An aspartate on a helix of the FAD-binding FR-type domain-containing protein from Micrococcales marks the site studied here. The first helix of an 85-residue minibinder, its following loop and its second strand all converge on this acidic side chain.

Target sequence: MRITSLTLETIVESDTGAVEFVFLPGRPLSHRAGQAALIFAPGGGAKPFTLTSDDRSDRVSIATSLQSGSRFKRALAGLTPGDRAFAAGAIGTLPAVDPAASQVLIAQGLGITPFLSLARSQDHLNATLLHVGTPHYFDEVAAATTTATHHHHREGLIDALDQTVADRPDADWSLSGRSDFISAVARQLTDAGVPARRIHRDAFWGMGGSAAIRPAPQSV

Starting binder sequence: MILEVSEKMYKKMRRLLAAAERGYVSRYRVIDRKGNVYILEVGDGALTVYDESDPENKYEIDLSGAYAEPDEDGRLVYFIQLLKL

All structures and outcomes described here are computational predictions, and none has been tested experimentally.

The aspartate, target D139, accepts hydrogen bonds from binder S26 and Y28, while binder A19 and Y24 rest against it. Nearby, the binder's second strand and the next loop pair backbone to backbone with target E9, I11, E13 and D15. Each trial mutates the best design so far, initially the starting binder, and is judged against it.

Trial 1 combines A19P, R27F and I31Q, and predicted affinity decreases sharply. Originally, A19 touches target D139, while on the strand R27 bonds to target D15 and I31 lies against target I11 and P81. The variant cannot be placed reliably. Proline may distort the helix and glutamine may weaken nonpolar packing, but the effects cannot be separated.

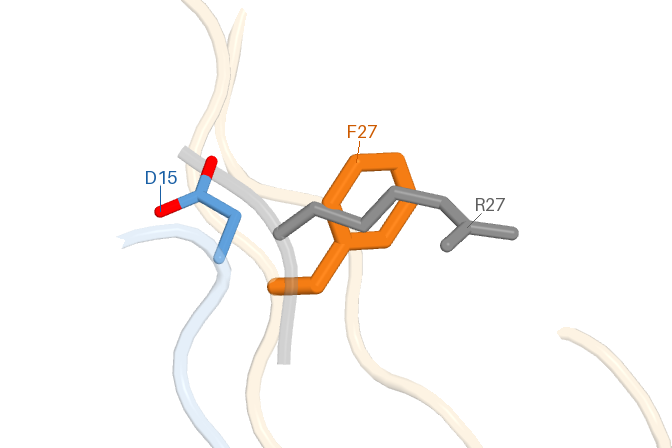
R27F overlaid on the earlier pose near target D15, with the old side chain gray, the new one orange and target residues blue. Throughout, dashed lines are the polar contacts of just the one model drawn; the text counts only contacts that most of the models share.

Trial 2, L16R, is predicted to be strongly deleterious. The leucine, on the first helix, leans against target E140. Arginine might seem a good partner for that glutamate, yet no dependable binding mode emerges. One possibility is that it crowds positive charge into a region already holding binder K12 and R15 and target R120.

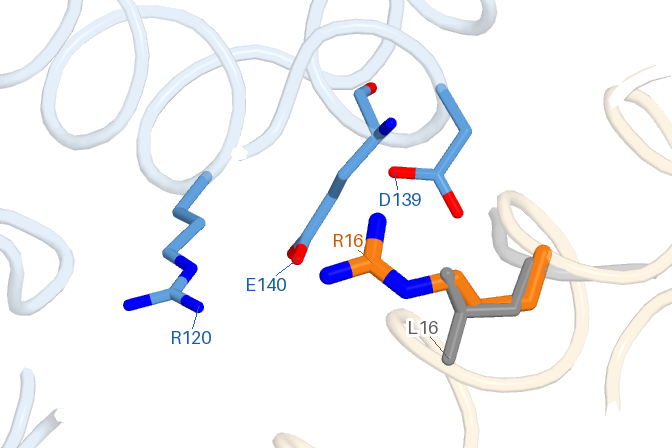
L16R overlaid on the earlier pose, with target R120, D139 and E140.

With L16Q, Y24Q and R29Y in trial 3, computed binding goes down steeply. Besides changing the leucine, this removes the loop tyrosine that covers target F138, D139 and A142, and the strand arginine that forms a salt bridge with target E13. The new contacts are uncertain, but lost packing and lost charge pairing could both contribute.

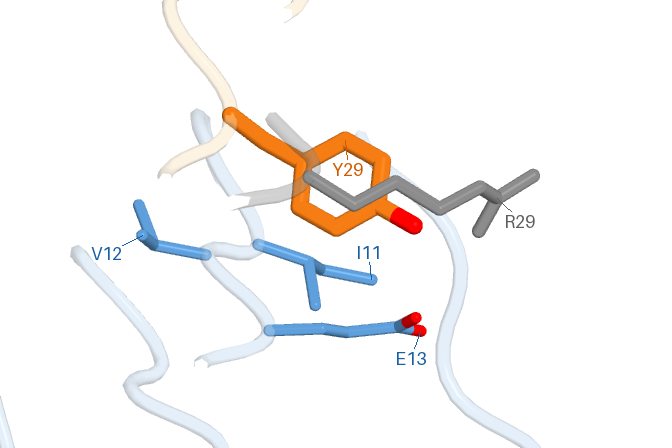
R29Y overlaid on the earlier pose, with target I11, V12 and E13.

Trial 4 introduces R15E, Y28M and R29K, which are expected to reduce affinity greatly. On the helix, R15 pairs with target E140, which a glutamate could repel. Methionine lacks the hydroxyl that Y28 offers target D139, and lysine shortens the reach toward target E13. Without a trustworthy complex, these remain suggestions.

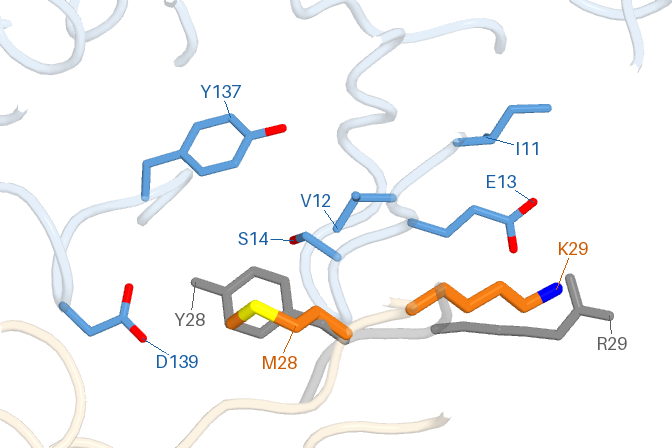
Y28M and R29K overlaid on the earlier pose, with target V12, E13, S14 and D139.

A18G, S26V and R27K make up trial 5, and predicted affinity falls markedly. Valine cannot supply the hydrogen bond from S26 to target D139. A18 only grazes target A143, though glycine could loosen the helix, and lysine may fit target D15 differently from R27. The binder's placement becomes doubtful, and no single cause can be assigned.

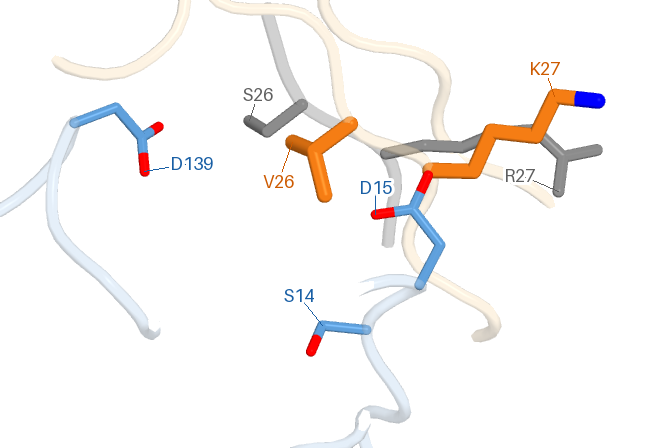
R27K and S26V, with target S14, D15 and D139.

Trial 6 makes the single mutation D32Q, and computed binding drops substantially. D32 ends the second strand and has only marginal contact with target E9 and P81. The variant has no convincing pose, and the contacts do not explain so large a loss.

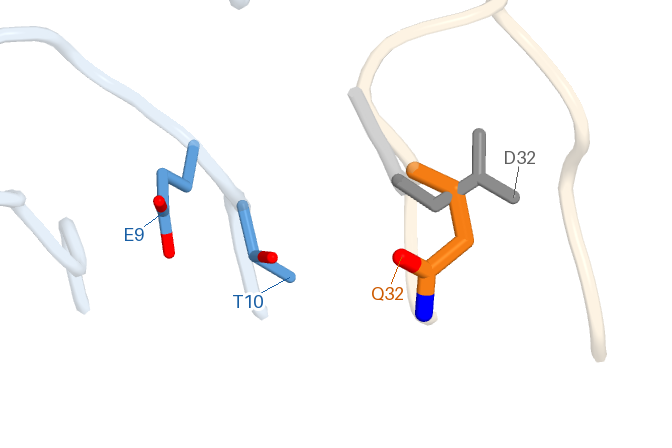
D32Q, with target E9 and T10.

In trial 7, R15K is predicted to be highly deleterious. The arginine lies against target R120 and E140, forming a salt bridge with the latter. Lysine keeps the charge, yet the complex is no longer well defined. This suggests that the broad, flat guanidinium group provides packing or hydrogen bonding that a simple amine cannot.

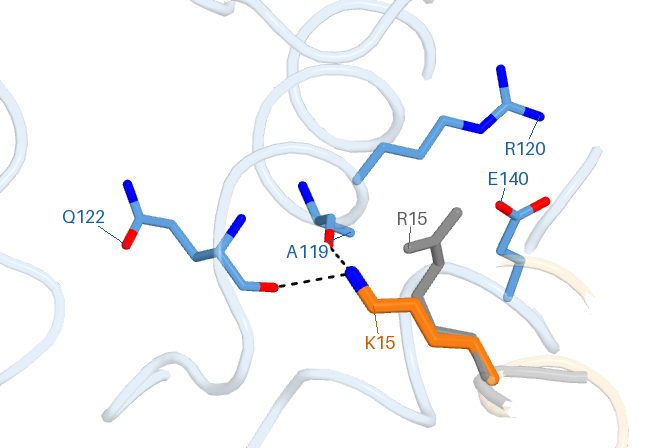
R15K, with target A119, R120, Q122 and E140.

Trial 8, L16Y, is predicted to be neutral and is not carried forward. Tyrosine preserves the leucine's contact with target E140 and adds a hydrogen bond to it. The position evidently accepts a large uncharged ring more readily than arginine, although the new bond may do little more than replace bonds to water.

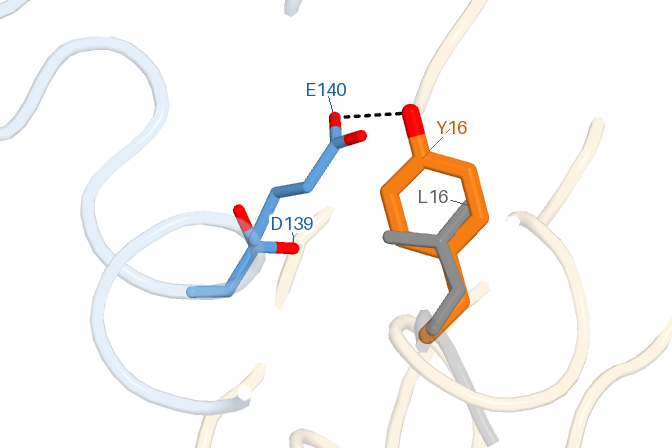
L16Y, with target D139 and E140.

Y28H, I31L and D32L are combined in trial 9, where predicted affinity decreases greatly. Y28 normally rests on target V12 and S14 while reaching target D139, a span that histidine may not cover. The leucines alter the shape presented to target I11 and P81 and remove a polar group from the strand's end. The resulting geometry is too uncertain to interpret.

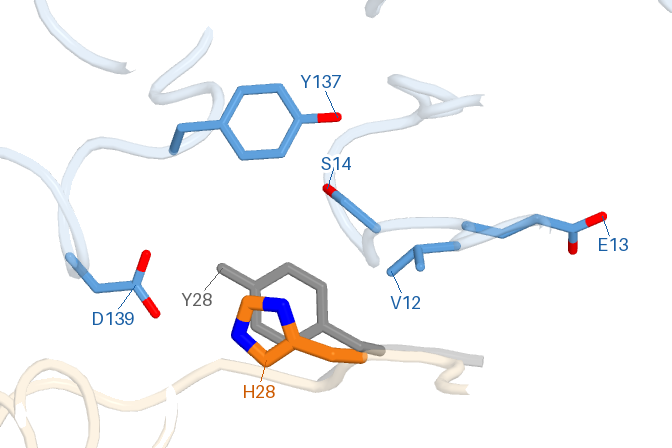
Y28H overlaid on the earlier pose, with target V12, S14, Y137 and D139.

Trial 10 brings together R15W, R22Q and D32N, and computed binding goes down sharply. R22, at the end of the helix, hydrogen bonds to the backbone of target A142 and T145, and tryptophan cannot reproduce the salt bridge from R15 to target E140. No credible pose is found. The R15K result makes position 15 a plausible cause, though it is not isolated here.

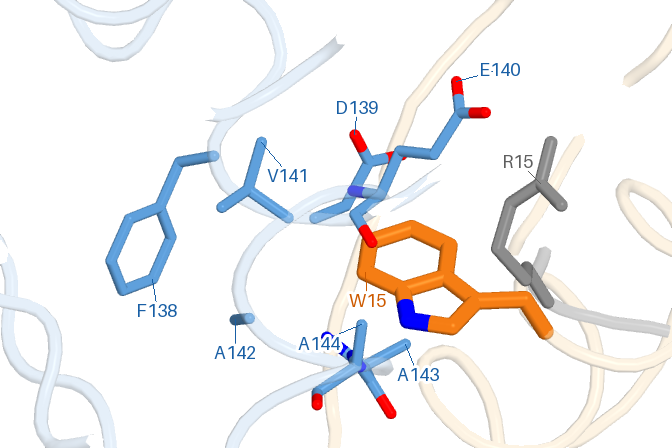
R15W overlaid on the earlier pose, with target F138 through A144.

The mutations of trial 11, A19R, R22K and R29K, are expected to reduce affinity severely. A19 sits against target D139, where arginine may be too bulky despite its complementary charge. The lysines have fewer hydrogen bond donors than the arginines that engage the target's backbone and E13. How this variant would dock is unresolved.

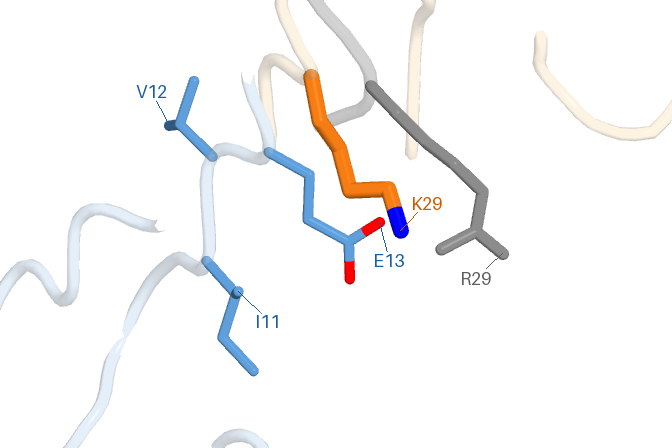
R29K overlaid on the earlier pose, with target I11, V12 and E13.

Trial 12 tests R29F alone, and predicted affinity decreases by a wide margin. R29 holds target E13 through both a backbone hydrogen bond and a salt bridge. Phenylalanine could in principle keep the former, so the absence of a settled pose points to a need for the charge pair, or to a poor fit of the ring.

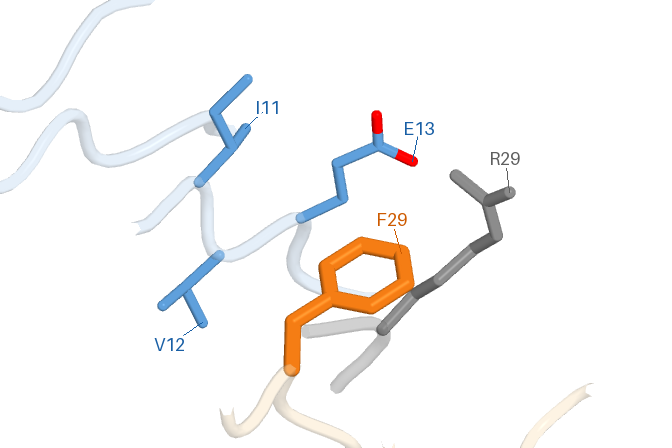
R29F overlaid on the earlier pose, with target I11, V12 and E13.

In trial 13, A18G, R27L and R29K are together predicted to be very deleterious. The strand arginines facing target D15 and E13 are both replaced, and the helix gains a flexible glycine. A poorer match to this acidic edge is a reasonable inference, although the new interface cannot be modelled with confidence.

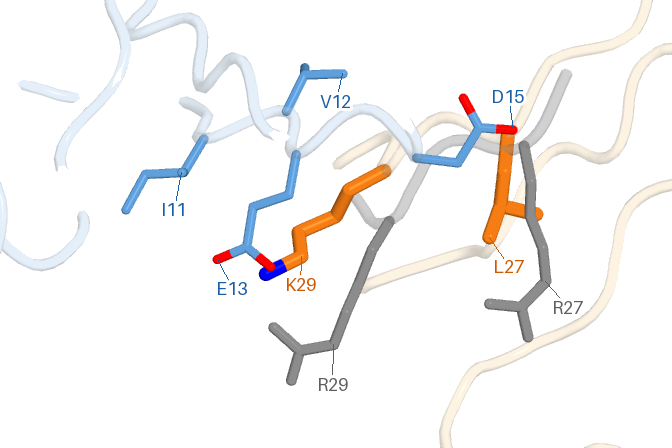
R27L and R29K overlaid on the earlier pose, with target I11, V12, E13 and D15.

With Y28W in trial 14, computed binding falls steeply. Tryptophan remains aromatic, but it is wider and lacks the hydroxyl that bonds to target D139. The binder finds no clear position, suggesting that the space beside target V12 and S14 suits the shape of tyrosine, its hydroxyl, or both.

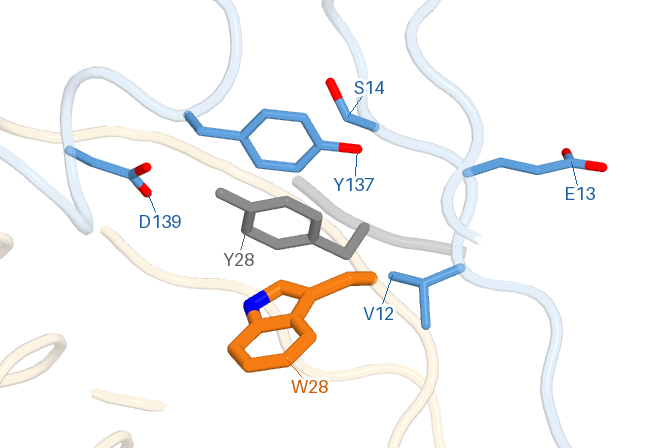
Y28W overlaid on the earlier pose, with target V12, S14, Y137 and D139.

Trial 15, K8S, is expected to enhance affinity greatly. Near the start of the first helix, the lysine touches target S57, whereas serine lies against target R59. Removing a long cationic side chain near that arginine may let the helix settle better. Elsewhere, binder K12 gains a salt bridge with target E140 and binder R22 a hydrogen bond to the backbone of target A143, although binder E7 approaches the like charge of target D58. This becomes the best design so far.

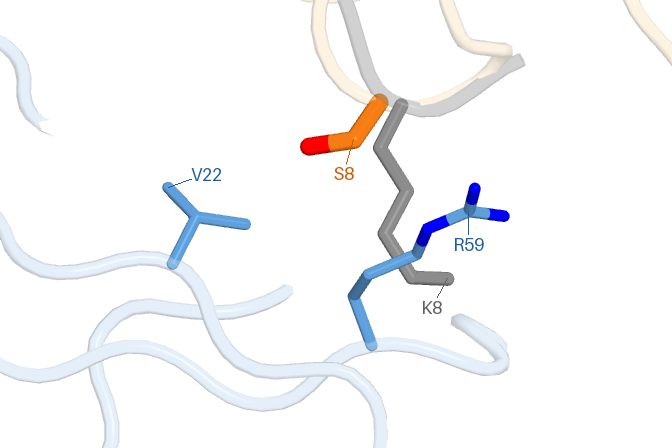
K8S, with the old binder overlaid on the new pose beside target V22 and R59.

R75Y, in trial 16, leaves predicted affinity essentially unchanged. R75, on the binder's seventh strand, contacts target L24 and lies near the positive target R59. Tyrosine keeps the L24 contact, removes the like charge and also touches target D58. The position appears tolerant, and the mutation is not retained.

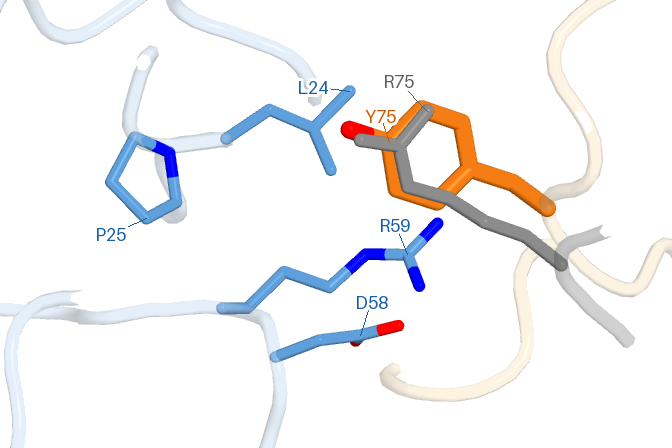
R75Y, with target L24, P25, D58 and R59.

Trial 17 combines S6T, S8F and D32N, and predicted affinity increases. Where S8 meets only target R59, phenylalanine spreads across target V22, R59 and S61. In the preceding loop, T6 rests on target E9, which serine merely brushed, while N32 stays at the margin of the interface. Binder M9 gains contact with target T10, and binder K12 loses a salt bridge with target E20. Added packing plausibly explains the gain, but no mutation can be credited alone. All three are carried forward.

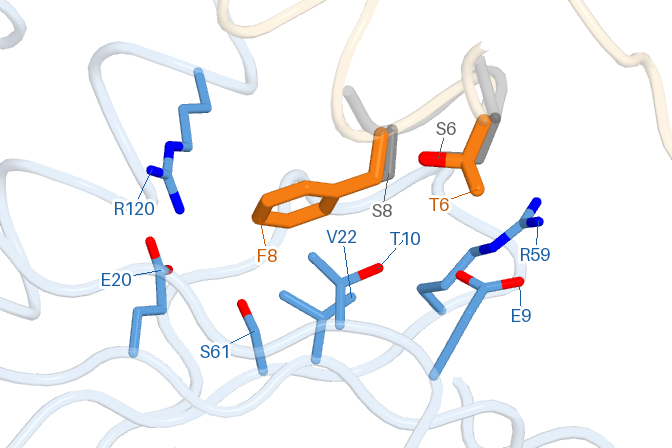
S8F and S6T, with target E9, T10, V22, R59 and S61.

In trial 18, R22Q is predicted to be neutral and is not adopted. Glutamine keeps the packing and backbone hydrogen bond at target A143 but gives up the bonds to target A142 and T145, and binder V30 loses contact with target V12. These interactions seem dispensable in this background.

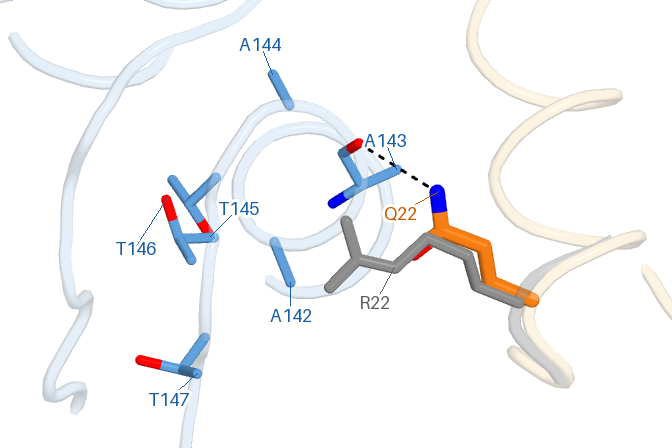
R22Q, with target A142 through T147.

The best design overall is that of trial 17. It differs from the starting binder by S6T, K8F and D32N, and its predicted affinity is much higher.

Final binder sequence: MILEVTEFMYKKMRRLLAAAERGYVSRYRVINRKGNVYILEVGDGALTVYDESDPENKYEIDLSGAYAEPDEDGRLVYFIQLLKL

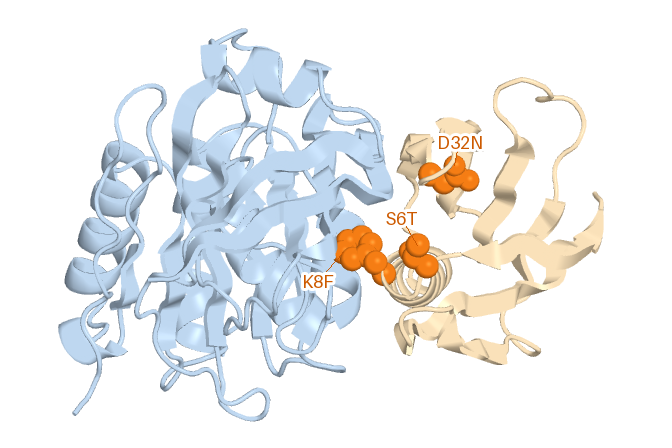
The final complex, with the target pale blue, the binder pale orange and the side chains that differ from the start as orange spheres.

The predictions favor a binder that pairs a strand with the target's edge from E9 to D15 and surrounds target D139. On that strand, single mutations support tyrosine at binder position 28, reaching from target V12 to D139, and arginine at 29, facing target E13. On the helix, they support arginine over lysine at 15, against target R120 and E140. The binder's small A19, aromatic Y24, hydroxyl-bearing S26, cationic R27 and nonpolar I31 also appear worth keeping, although they were changed only in combinations.

The computed gains center on binder position 8, where an uncharged residue is favored beside target R59, and the best combination has phenylalanine there with threonine at 6 and asparagine at 32. Tyrosine at 16 or 75 and glutamine at 22 are tolerated without predicted benefit. The predictions argue against lysine at 8 or 15, arginine at 16, tryptophan at 28, phenylalanine at 29 and glutamine at 32, and against assuming that a side chain of the same charge or aromatic character will serve equally well on this surface.